The target is the RlpA-like protein double-psi beta-barrel domain-containing protein from Hymenoscyphus.

Target sequence: MQFPECILATLALSLPLASAFSGKATFYEPNGLGSCGQQLTADSGTVALSRSHDGNCGRTVRVNLNGRSVTAKVADACSGCVSDGIDLTKSKFLELGGNTGTASLSVSWDFV

Starting nanobody (VHH), numbered sequentially along the chain: EVQLVESGGGLVQPGGSLRLSCVGSGRISGFYILGWYRQAPGQEPEFLARINGFDETKYADSVKGRFTISRDLAKSTVYLQMDYLKPEDTAVYYCNAFSGAYGENAWGQGTQVTVSS

The predicted pose of the binder on its target:
């Protein structure tokens, strides 16, 4: 008995993966009015985004490094950041595993 | 630097309403603080309203309860709704977009509002 050959259609299951951004995370110590219009300090728990991500005031990002994860609220613009680089308030940078001697961390992050 | 263009000014009777619009040539994002000011002839400029990236607003006491600032960032536009207009509201109205991070402090050309019988 002949069985028709089943053509295995390899349906590439293109699930939309949530793409994390990859970039350098630096820290800063704001002392004054941030670009979103609130007063900021080094302990505000906030992040500054580059011009590529402008307009996201109030959104939360999750930043990941080496199994550590922190969240930060977008509250400022980073004029010196390129592309997907971010500038964390000092408290969040330390939480992520940085220290004041660390120039930058290579992180992944996304909006949550 | 973003360029701003106001519109919607004109002649209106006391007690009337106007809605001013201010359109940015570039993208006005939440990283700008947006505001409205006015100046009557021979007077100092007067702050009226501002809105920040969190949609928090502030108003001058002279217009609180009568004027409402809002924005539509998808249209790069900021608005001033003006209700219960009085003759003393007669002035040139200017919009402003400020970003310390971008080094921008943009002003429109102004639009005339005249409140008269």
């Amino acid at each position: 008995m002949q069985f028709p050959e089943c053509i295995l259609a390899t349906l590439a299951l293109s699930l939309p993966l949530a793409s994390a951004f990859s970039g350098k995370a630096t820290f800063y110590e704001p002392n004054g009015l941030g670009s979103c219009g609130q007063q900021l300090t080094a302990d505000s728990g906030t992040v500054a985004l580059s011009r590529s991500h402008d307009g996201n005031c109030g959104r939360t990002v999750r930043v990941n490094l080496n199994g550590r994860s922190v969240t930060a609220k977008v509250a400022d613009a980073c004029s010196g950041c390129v592309s997907d680089g971010i500038d964390l308030t000092k408290s969040k940078f330390l939480e992520l595993g940085g220290n004041t001697g660390t120039a930058s961390l290579s992180v992944s992050w996304d909006f949550v | 630097e973003v360029q701003l263009v106001e519109s919607g000014g004109g002649l209106v009777q006391p007690g009337g309403s106007l809605r001013l619009s201010c359109v940015g040539s570039g993208r006005i994002s939440g990283f700008y603080i947006l505001g409205w000011y006015r100046q009557a002839p021979g007077q100092e400029p007067e702050f009226l309203a501002r809105i920040n990236g969190f949609d928090e607003t502030k108003y001058a006491d002279s217009v609180k309860g009568r004027f409402t600032i809002s924005r539509d960032l998808a249209k790069s536009t900021v608005y001033l709704q003006m209700d219960y207009l009085k003759p003393e509201d007669t002035a040139v109205y200017y919009c402003n977009a400020f970003s310390g991070a971008y080094g921008e402090n943009a002003w429109g050309q102004g639009t005339q509002v005249t409140v008269s019988s």

All structures and effects on binding described here are computed predictions, not measurements.

Trial 1 is G53→D, in the binder's CDR2, where the glycine backbone forms a hydrogen bond with the backbone of target C36. Against the target, the G53→D form is predicted to perform far worse than the starting design, which remains the parent, the best design so far. The variant has no reliable placement on the target. A bond between backbones draws the chains close together, so there may be no room here for a side chain.

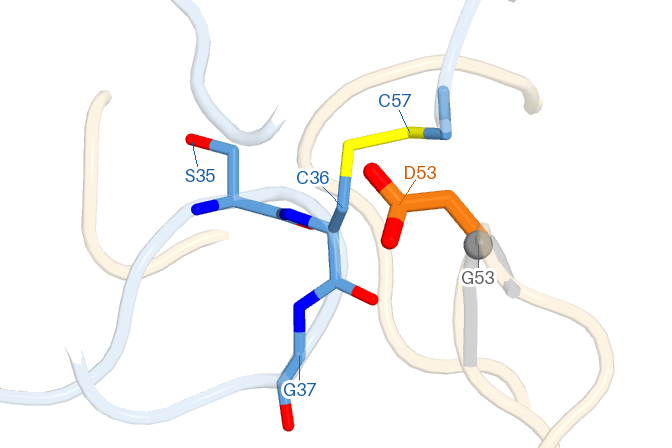
G53→D laid onto the parent's pose near target S35, C36, G37 and C57, with the old residue gray, the new one orange and the target blue. Dashes in these pictures mark polar contacts in a single prediction; some don't hold up in repeat predictions, and the text doesn't count them.

Trial 2 makes F54→I in CDR2. The phenylalanine rests against target C36, Q38, C57, G58, K73 and A75. For this variant, the modelled interface binds worse than the parent's. Isoleucine reaches only target Q38 and C57. Binder I33 also loses target G37, and binder E56 loses its hydrogen bond to target Q38, although binder S29 gains one to target D54. A shorter, branched side chain probably cannot cover the surface that the flat ring spans.

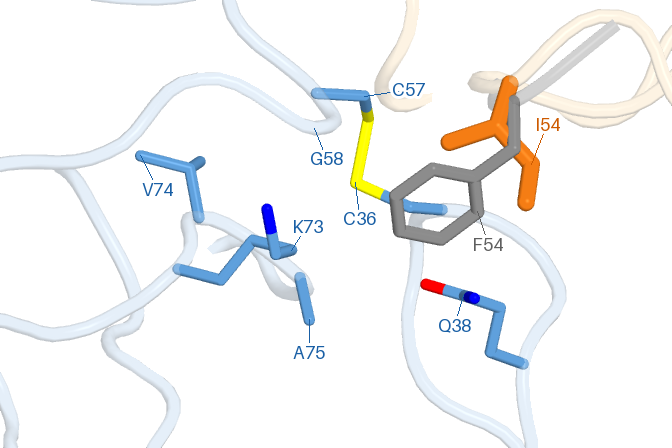
F54→I among target C36, Q38, C57, G58, K73 and A75.

Trial 3 puts glutamate in place of binder G53, the backbone partner of target C36. G53→E: a far worse predicted binder than the parent. No dependable bound arrangement emerges. Carrying the carboxylate one carbon farther out than aspartate does brings no rescue, which fits a shortage of space close to the backbone.

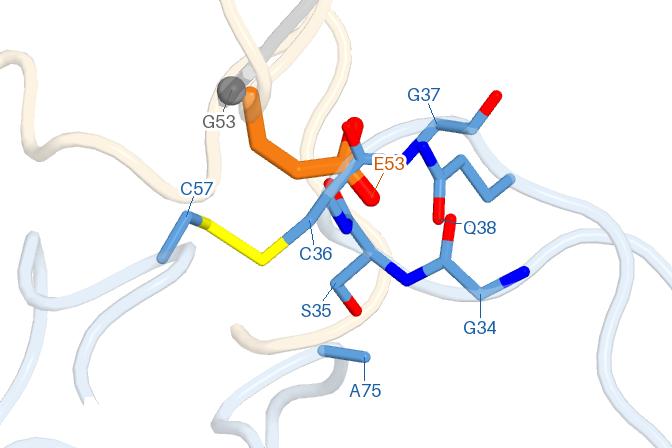
G53→E laid onto the parent's pose, near target S35, C36, G37, Q38 and C57.

Trial 4 is F31→R, in CDR1. The ring sits among target S35, C36, L49, D54, C57, V74, D76 and A77. Computed binding by the F31→R variant trails the parent's by a wide margin, and its position on the target is uncertain. The nearby aspartates might seem to invite a positive charge, but much of this patch is nonpolar and probably suits a hydrophobic ring better than a group that is costly to strip of water.

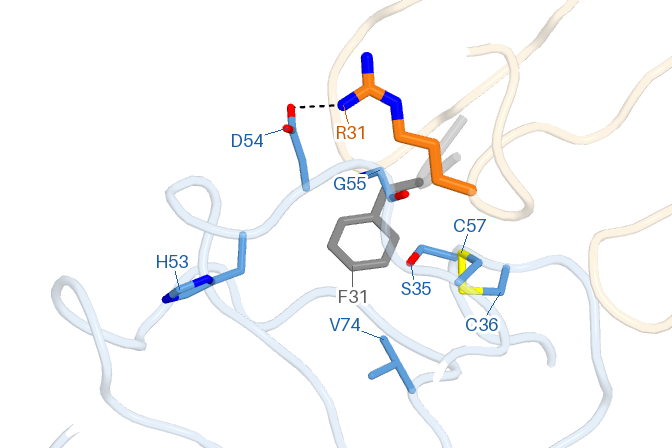
F31→R beside target S35, C36, H53, D54, C57 and V74.

Trial 5 makes G30→V in CDR1, at a glycine that only grazes target S35, C36, G55 and C57. For the binder carrying G30→V, predicted association is strongly disfavored relative to the parent. The complex is too uncertain to assign new contacts. Valine may crowd the target or prevent a backbone turn that positions binder F31, so light contact need not mean that a position is free to change.

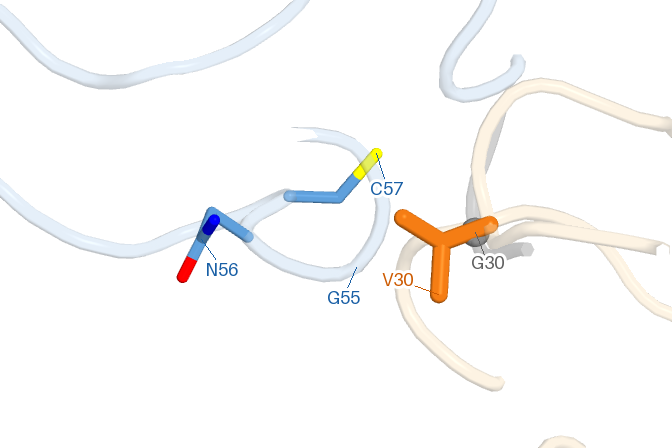
G30→V next to target G55, N56 and C57.

Trial 6, G53→R, brings a positive side chain to the CDR2 position whose backbone bonds to target C36. Against the target, this form is expected to perform far worse than the parent. It settles into no convincing pose. Since both signs of charge fare badly, the likelier cause is the loss of glycine's small size or backbone freedom.

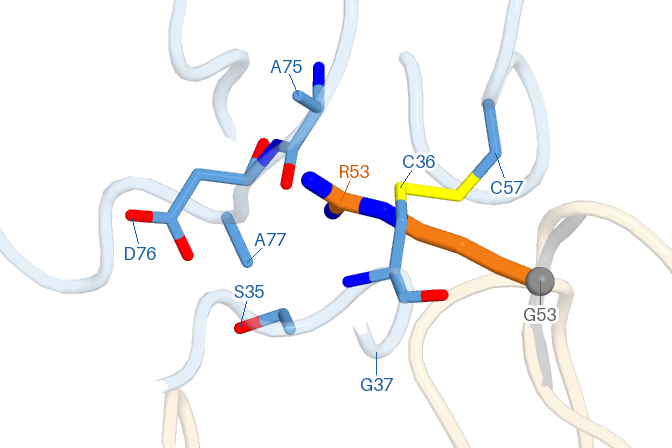
G53→R laid onto the parent's pose, near target S35, C36, C57, D76 and A77.

Trial 7 is A101→R, in CDR3, where the alanine touches target A77. For the A101→R variant, the interface is predicted to bind better than the parent's. Arginine keeps the contact with target A77, lies against target D76 and forms a salt bridge with it. Reaching that acidic group plausibly supplies the gain in this parent, though such a benefit can depend on the surrounding residues. A101→R is carried forward.

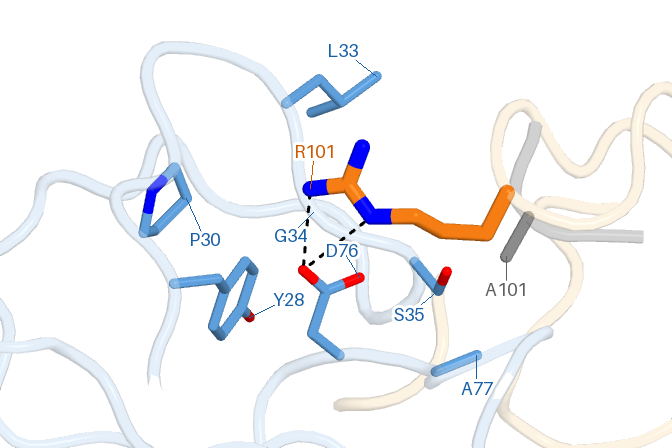
A101→R with target Y28, L33, S35, D76 and A77.

Trial 8 substitutes histidine for binder F31, whose ring in the starting design meets target C36, L49, C57, V74 and their neighbors. F31→H: a much worse binder than the parent, by prediction. The variant cannot be placed with confidence. Histidine keeps a flat ring but is smaller and more polar. Together with the arginine result, this suggests that the site needs hydrophobic bulk and that ring shape alone is insufficient.

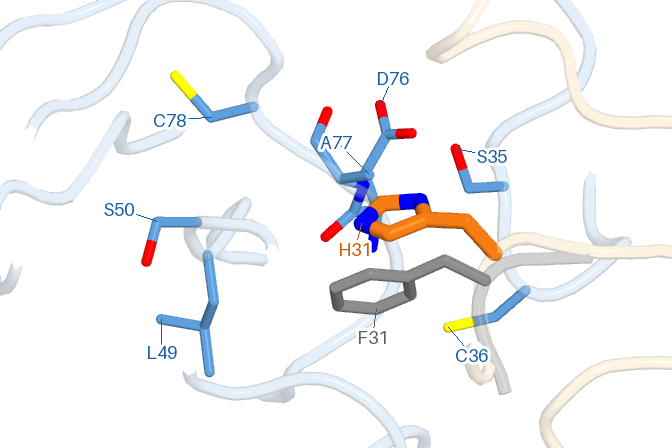
F31→H laid onto the parent's pose, among target S35, C36, L49, D76 and A77.

Trial 9 makes N52→P in CDR2, where the asparagine lies against target C36 and G37. Modelled binding by the N52→P variant falls far behind the parent's, with no trustworthy bound structure. Proline restricts the backbone and removes its amide hydrogen. It may therefore distort the turn that presents binder G53 and F54 to the target.

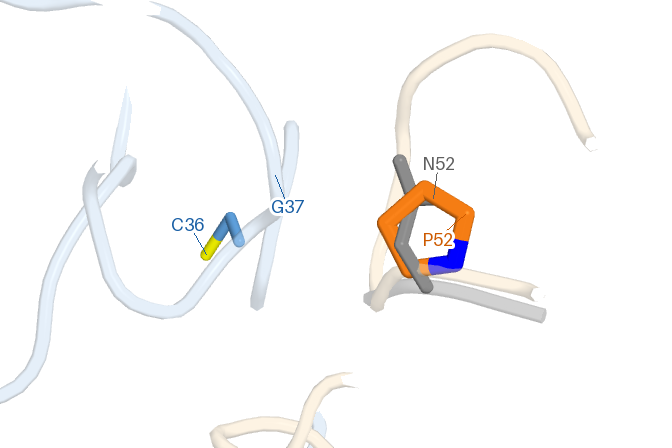
N52→P beside target C36 and G37.

Trial 10 repeats G53→R, now in the parent containing R101, again replacing the glycine that pairs with the backbone of target C36. For this binder, computed association is heavily disfavored relative to the parent. Once more there is no well-defined complex. The CDR3 substitution apparently cannot offset a disturbance to the close fit of CDR2.

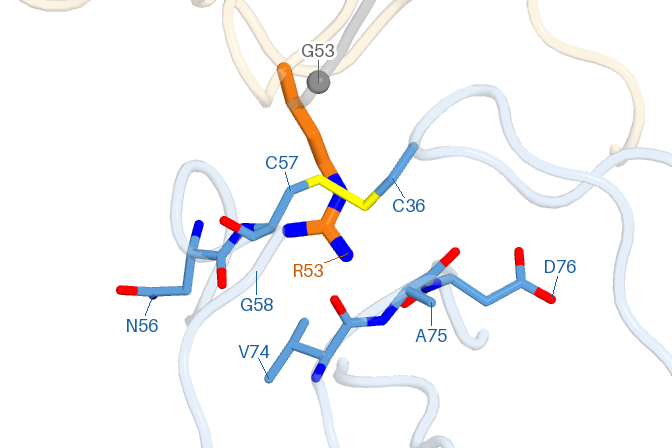
G53→R laid onto the R101 parent's pose, near target C36, C57, G58, V74 and A75.

Trial 11 is I33→V, in CDR1. The binder's isoleucine contacts target L33 and G37. Against the target, the I33→V form is predicted to perform worse than the parent. Valine holds no consistent contact with the target, and a hydrogen bond gained between binder N52 and the backbone of target G37 does not compensate. Isoleucine's extra carbon seems to provide the reach that this nonpolar contact needs.

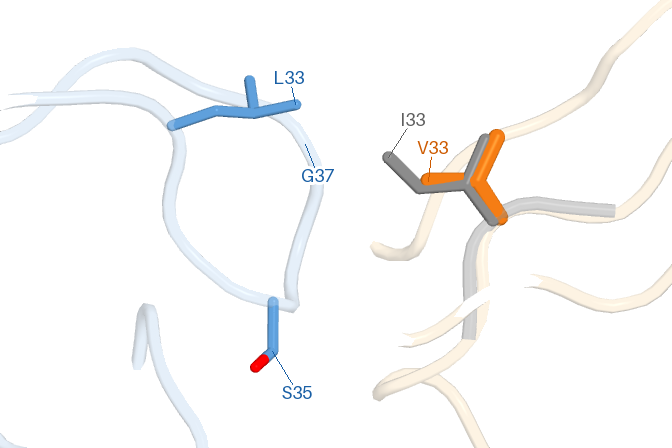
I33→V facing target L33, S35 and G37.

Trial 12 makes S99→N in CDR3, where the serine just brushes target S35. For the S99→N variant, the computed interface binds better than the parent's. Asparagine forms a hydrogen bond with target S35. Its amide extends farther than serine's hydroxyl and can both donate and accept hydrogen bonds, which probably turns a marginal contact into a useful one. S99→N joins A101→R in the parent.

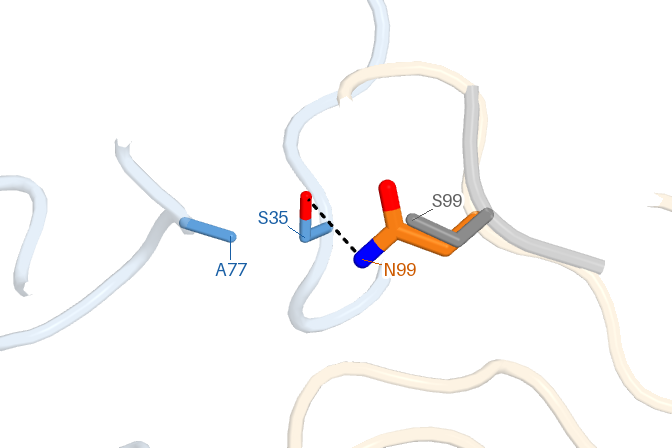
S99→N with target S35 and A77.

Trial 13 replaces S29 in CDR1 with leucine. The serine sits against target D54. S29→L: a better predicted binder than the parent. Leucine itself hardly meets target D54, but the backbones of binder G30 and F31 now form hydrogen bonds to that aspartate. Binder F31 gains target R51 while leaving target L49 and V74, and binder N52 loses target C36. The benefit is probably indirect, arising from a shift in how the loop sits. S29→L is carried forward.

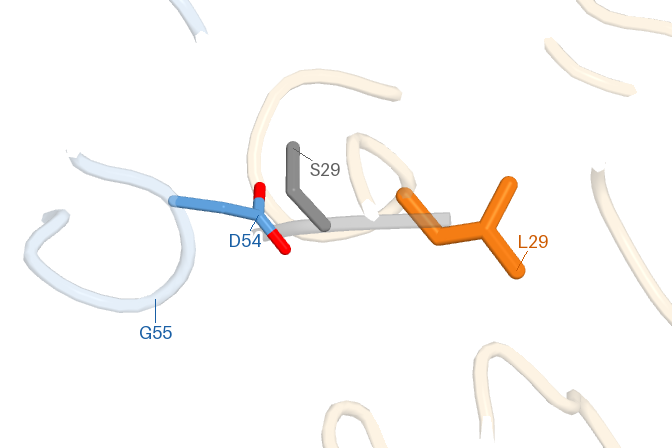
S29→L beside target D54 and G55.

Trial 14 is R101→I, in CDR3. In the current parent, the arginine lies along target Y28 and D76, and its salt bridge is now with target D87. It also forms a hydrogen bond to the backbone of target A77, while its own backbone pairs with that of target L33. Predicted binding by the R101→I variant trails the parent's. Isoleucine only skims target S35, D76, A77 and S79. Binder F31 and Y32 lose target R51, and binder F98 loses target L33, although binder F31 regains target V74 and binder N52 gains contact with target C36 and G37. A side chain that branches beside the backbone may fit this loop poorly while replacing none of arginine's polar contacts.

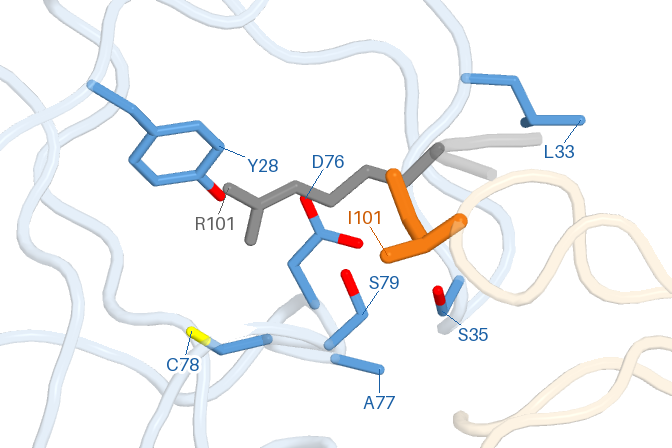
R101→I among target Y28, L33, S35, D76, A77 and S79.

Trial 15, R101→A, restores the starting residue, removing the side chain that reaches target Y28, D76 and D87. For the binder carrying R101→A, modelled association is on par with the parent, which keeps R101. Alanine touches target A77, and its backbone forms a hydrogen bond to target S79. CDR1 contacts shift too: binder I28 gains target D54, binder F31 trades target S35 and R51 for L49, and binder Y32 loses its bond to target R51, which now has the like charge of binder R27 nearby. With L29 and N99 in the binder, arginine appears dispensable, so isoleucine's deficit more likely reflects its shape than the missing charge.

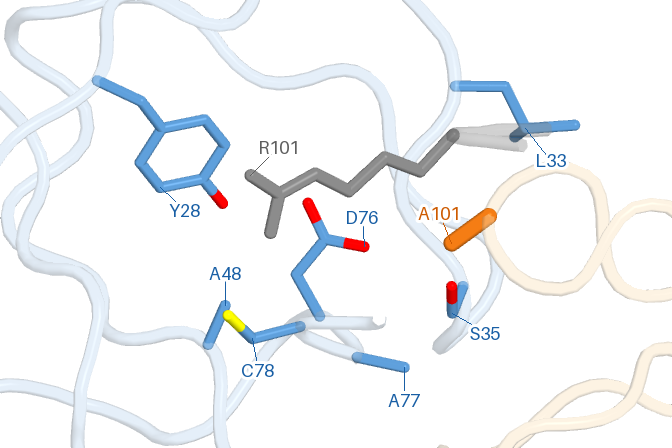
R101→A with target Y28, L33, S35, D76 and A77.

Trial 16 makes L29→F in CDR1, where the leucine has only glancing contact with target D54. Against the target, the L29→F form is expected to perform on a par with the parent, and it is not adopted. The ring makes equally little contact. Binder F31 returns to target L49 and V74, and binder N52 to target C36, while binder F31 and Y32 lose target R51 and binder F98 loses target L33. These exchanges may roughly cancel.

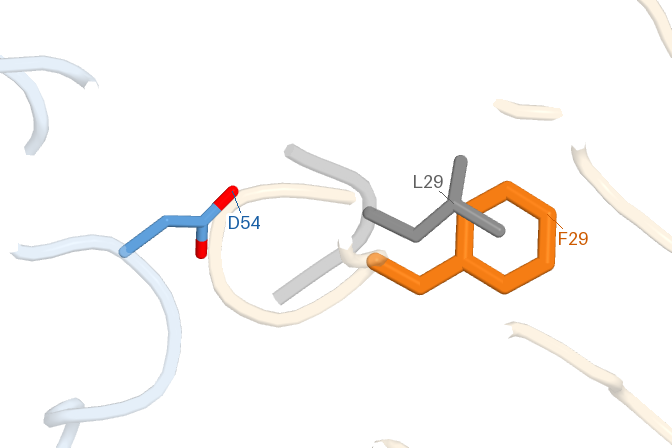
L29→F near target D54.

Trial 17 is L29→I, which moves the branch point of the side chain lying at the edge of target D54. For this variant, the predicted interface binds about as well as the parent's, and leucine stays. Isoleucine also just grazes the aspartate, with no contact changes elsewhere. The similar results for leucine, phenylalanine and isoleucine suggest that their advantage over serine does not depend on a precise fit to the target.

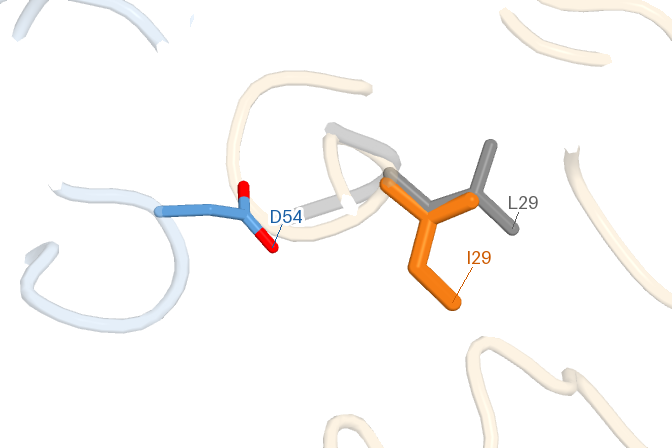
L29→I near target D54.

Trial 18 puts proline in place of G100 in CDR3, a glycine in light contact with target L33 and G34. G100→P: no appreciable change in computed binding, so the parent keeps glycine. The proline ring settles against target L33, G34 and S35. However, binder F98 loses target L33, and binder R101 loses both its backbone bond to that leucine and its packing against target D76. The new contacts seem to be paid for by the neighbors.

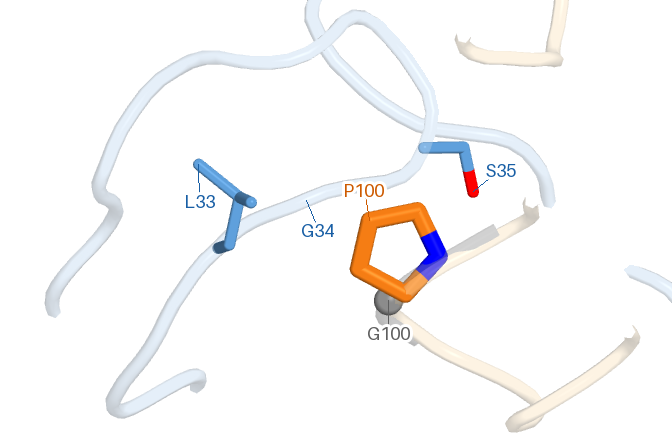
G100→P against target L33, G34 and S35.

The best design overall is S29→L + S99→N + A101→R, which has a confidently modelled interface and is predicted to bind far better than the starting nanobody.

Final sequence: EVQLVESGGGLVQPGGSLRLSCVGSGRILGFYILGWYRQAPGQEPEFLARINGFDETKYADSVKGRFTISRDLAKSTVYLQMDYLKPEDTAVYYCNAFNGRYGENAWGQGTQVTVSS

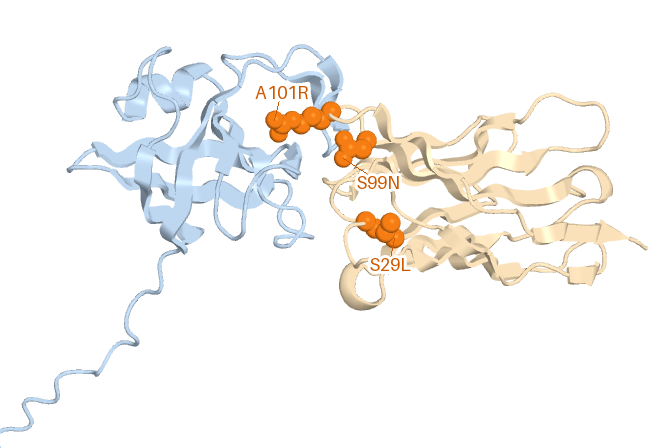
The whole final complex, with the target pale blue, the binder pale orange and the substituted side chains L29, N99 and R101 as orange spheres.

The predictions favor a binder that sets two hydrophobic rings around target C36 and C57. In the final design, binder F31 also reaches target S35, R51, H53, D54, D76 and A77, while binder F54 extends over target Q38, G58, K73 and A75. Both phenylalanines are best kept, along with binder I33 against target L33 and G37. So are the adjoining binder residues G30, N52 and G53, which probably let the loops turn and approach closely enough for backbone hydrogen bonds to target D54 and C36.

Around this core, the predictions favor asparagine over serine at binder position 99, where it bonds to target S35, and a larger hydrophobic residue at binder position 29, where leucine, isoleucine and phenylalanine do about equally well. Arginine at binder position 101 helps the starting design, but alanine matches it once the other two substitutions are present. Binder position 100 accepts glycine or proline. Binder I28, Y32 and E104 engage target R51, binder F98 meets target L33, and binder Y102 bonds to the backbone of target A77 and S79, though no trial tests their contributions.

The substitutions to avoid, by these predictions, are charged side chains at binder position 53, valine at 30, proline at 52, polar or charged replacements at 31, a shorter side chain at 33, and isoleucine at 54 or 101.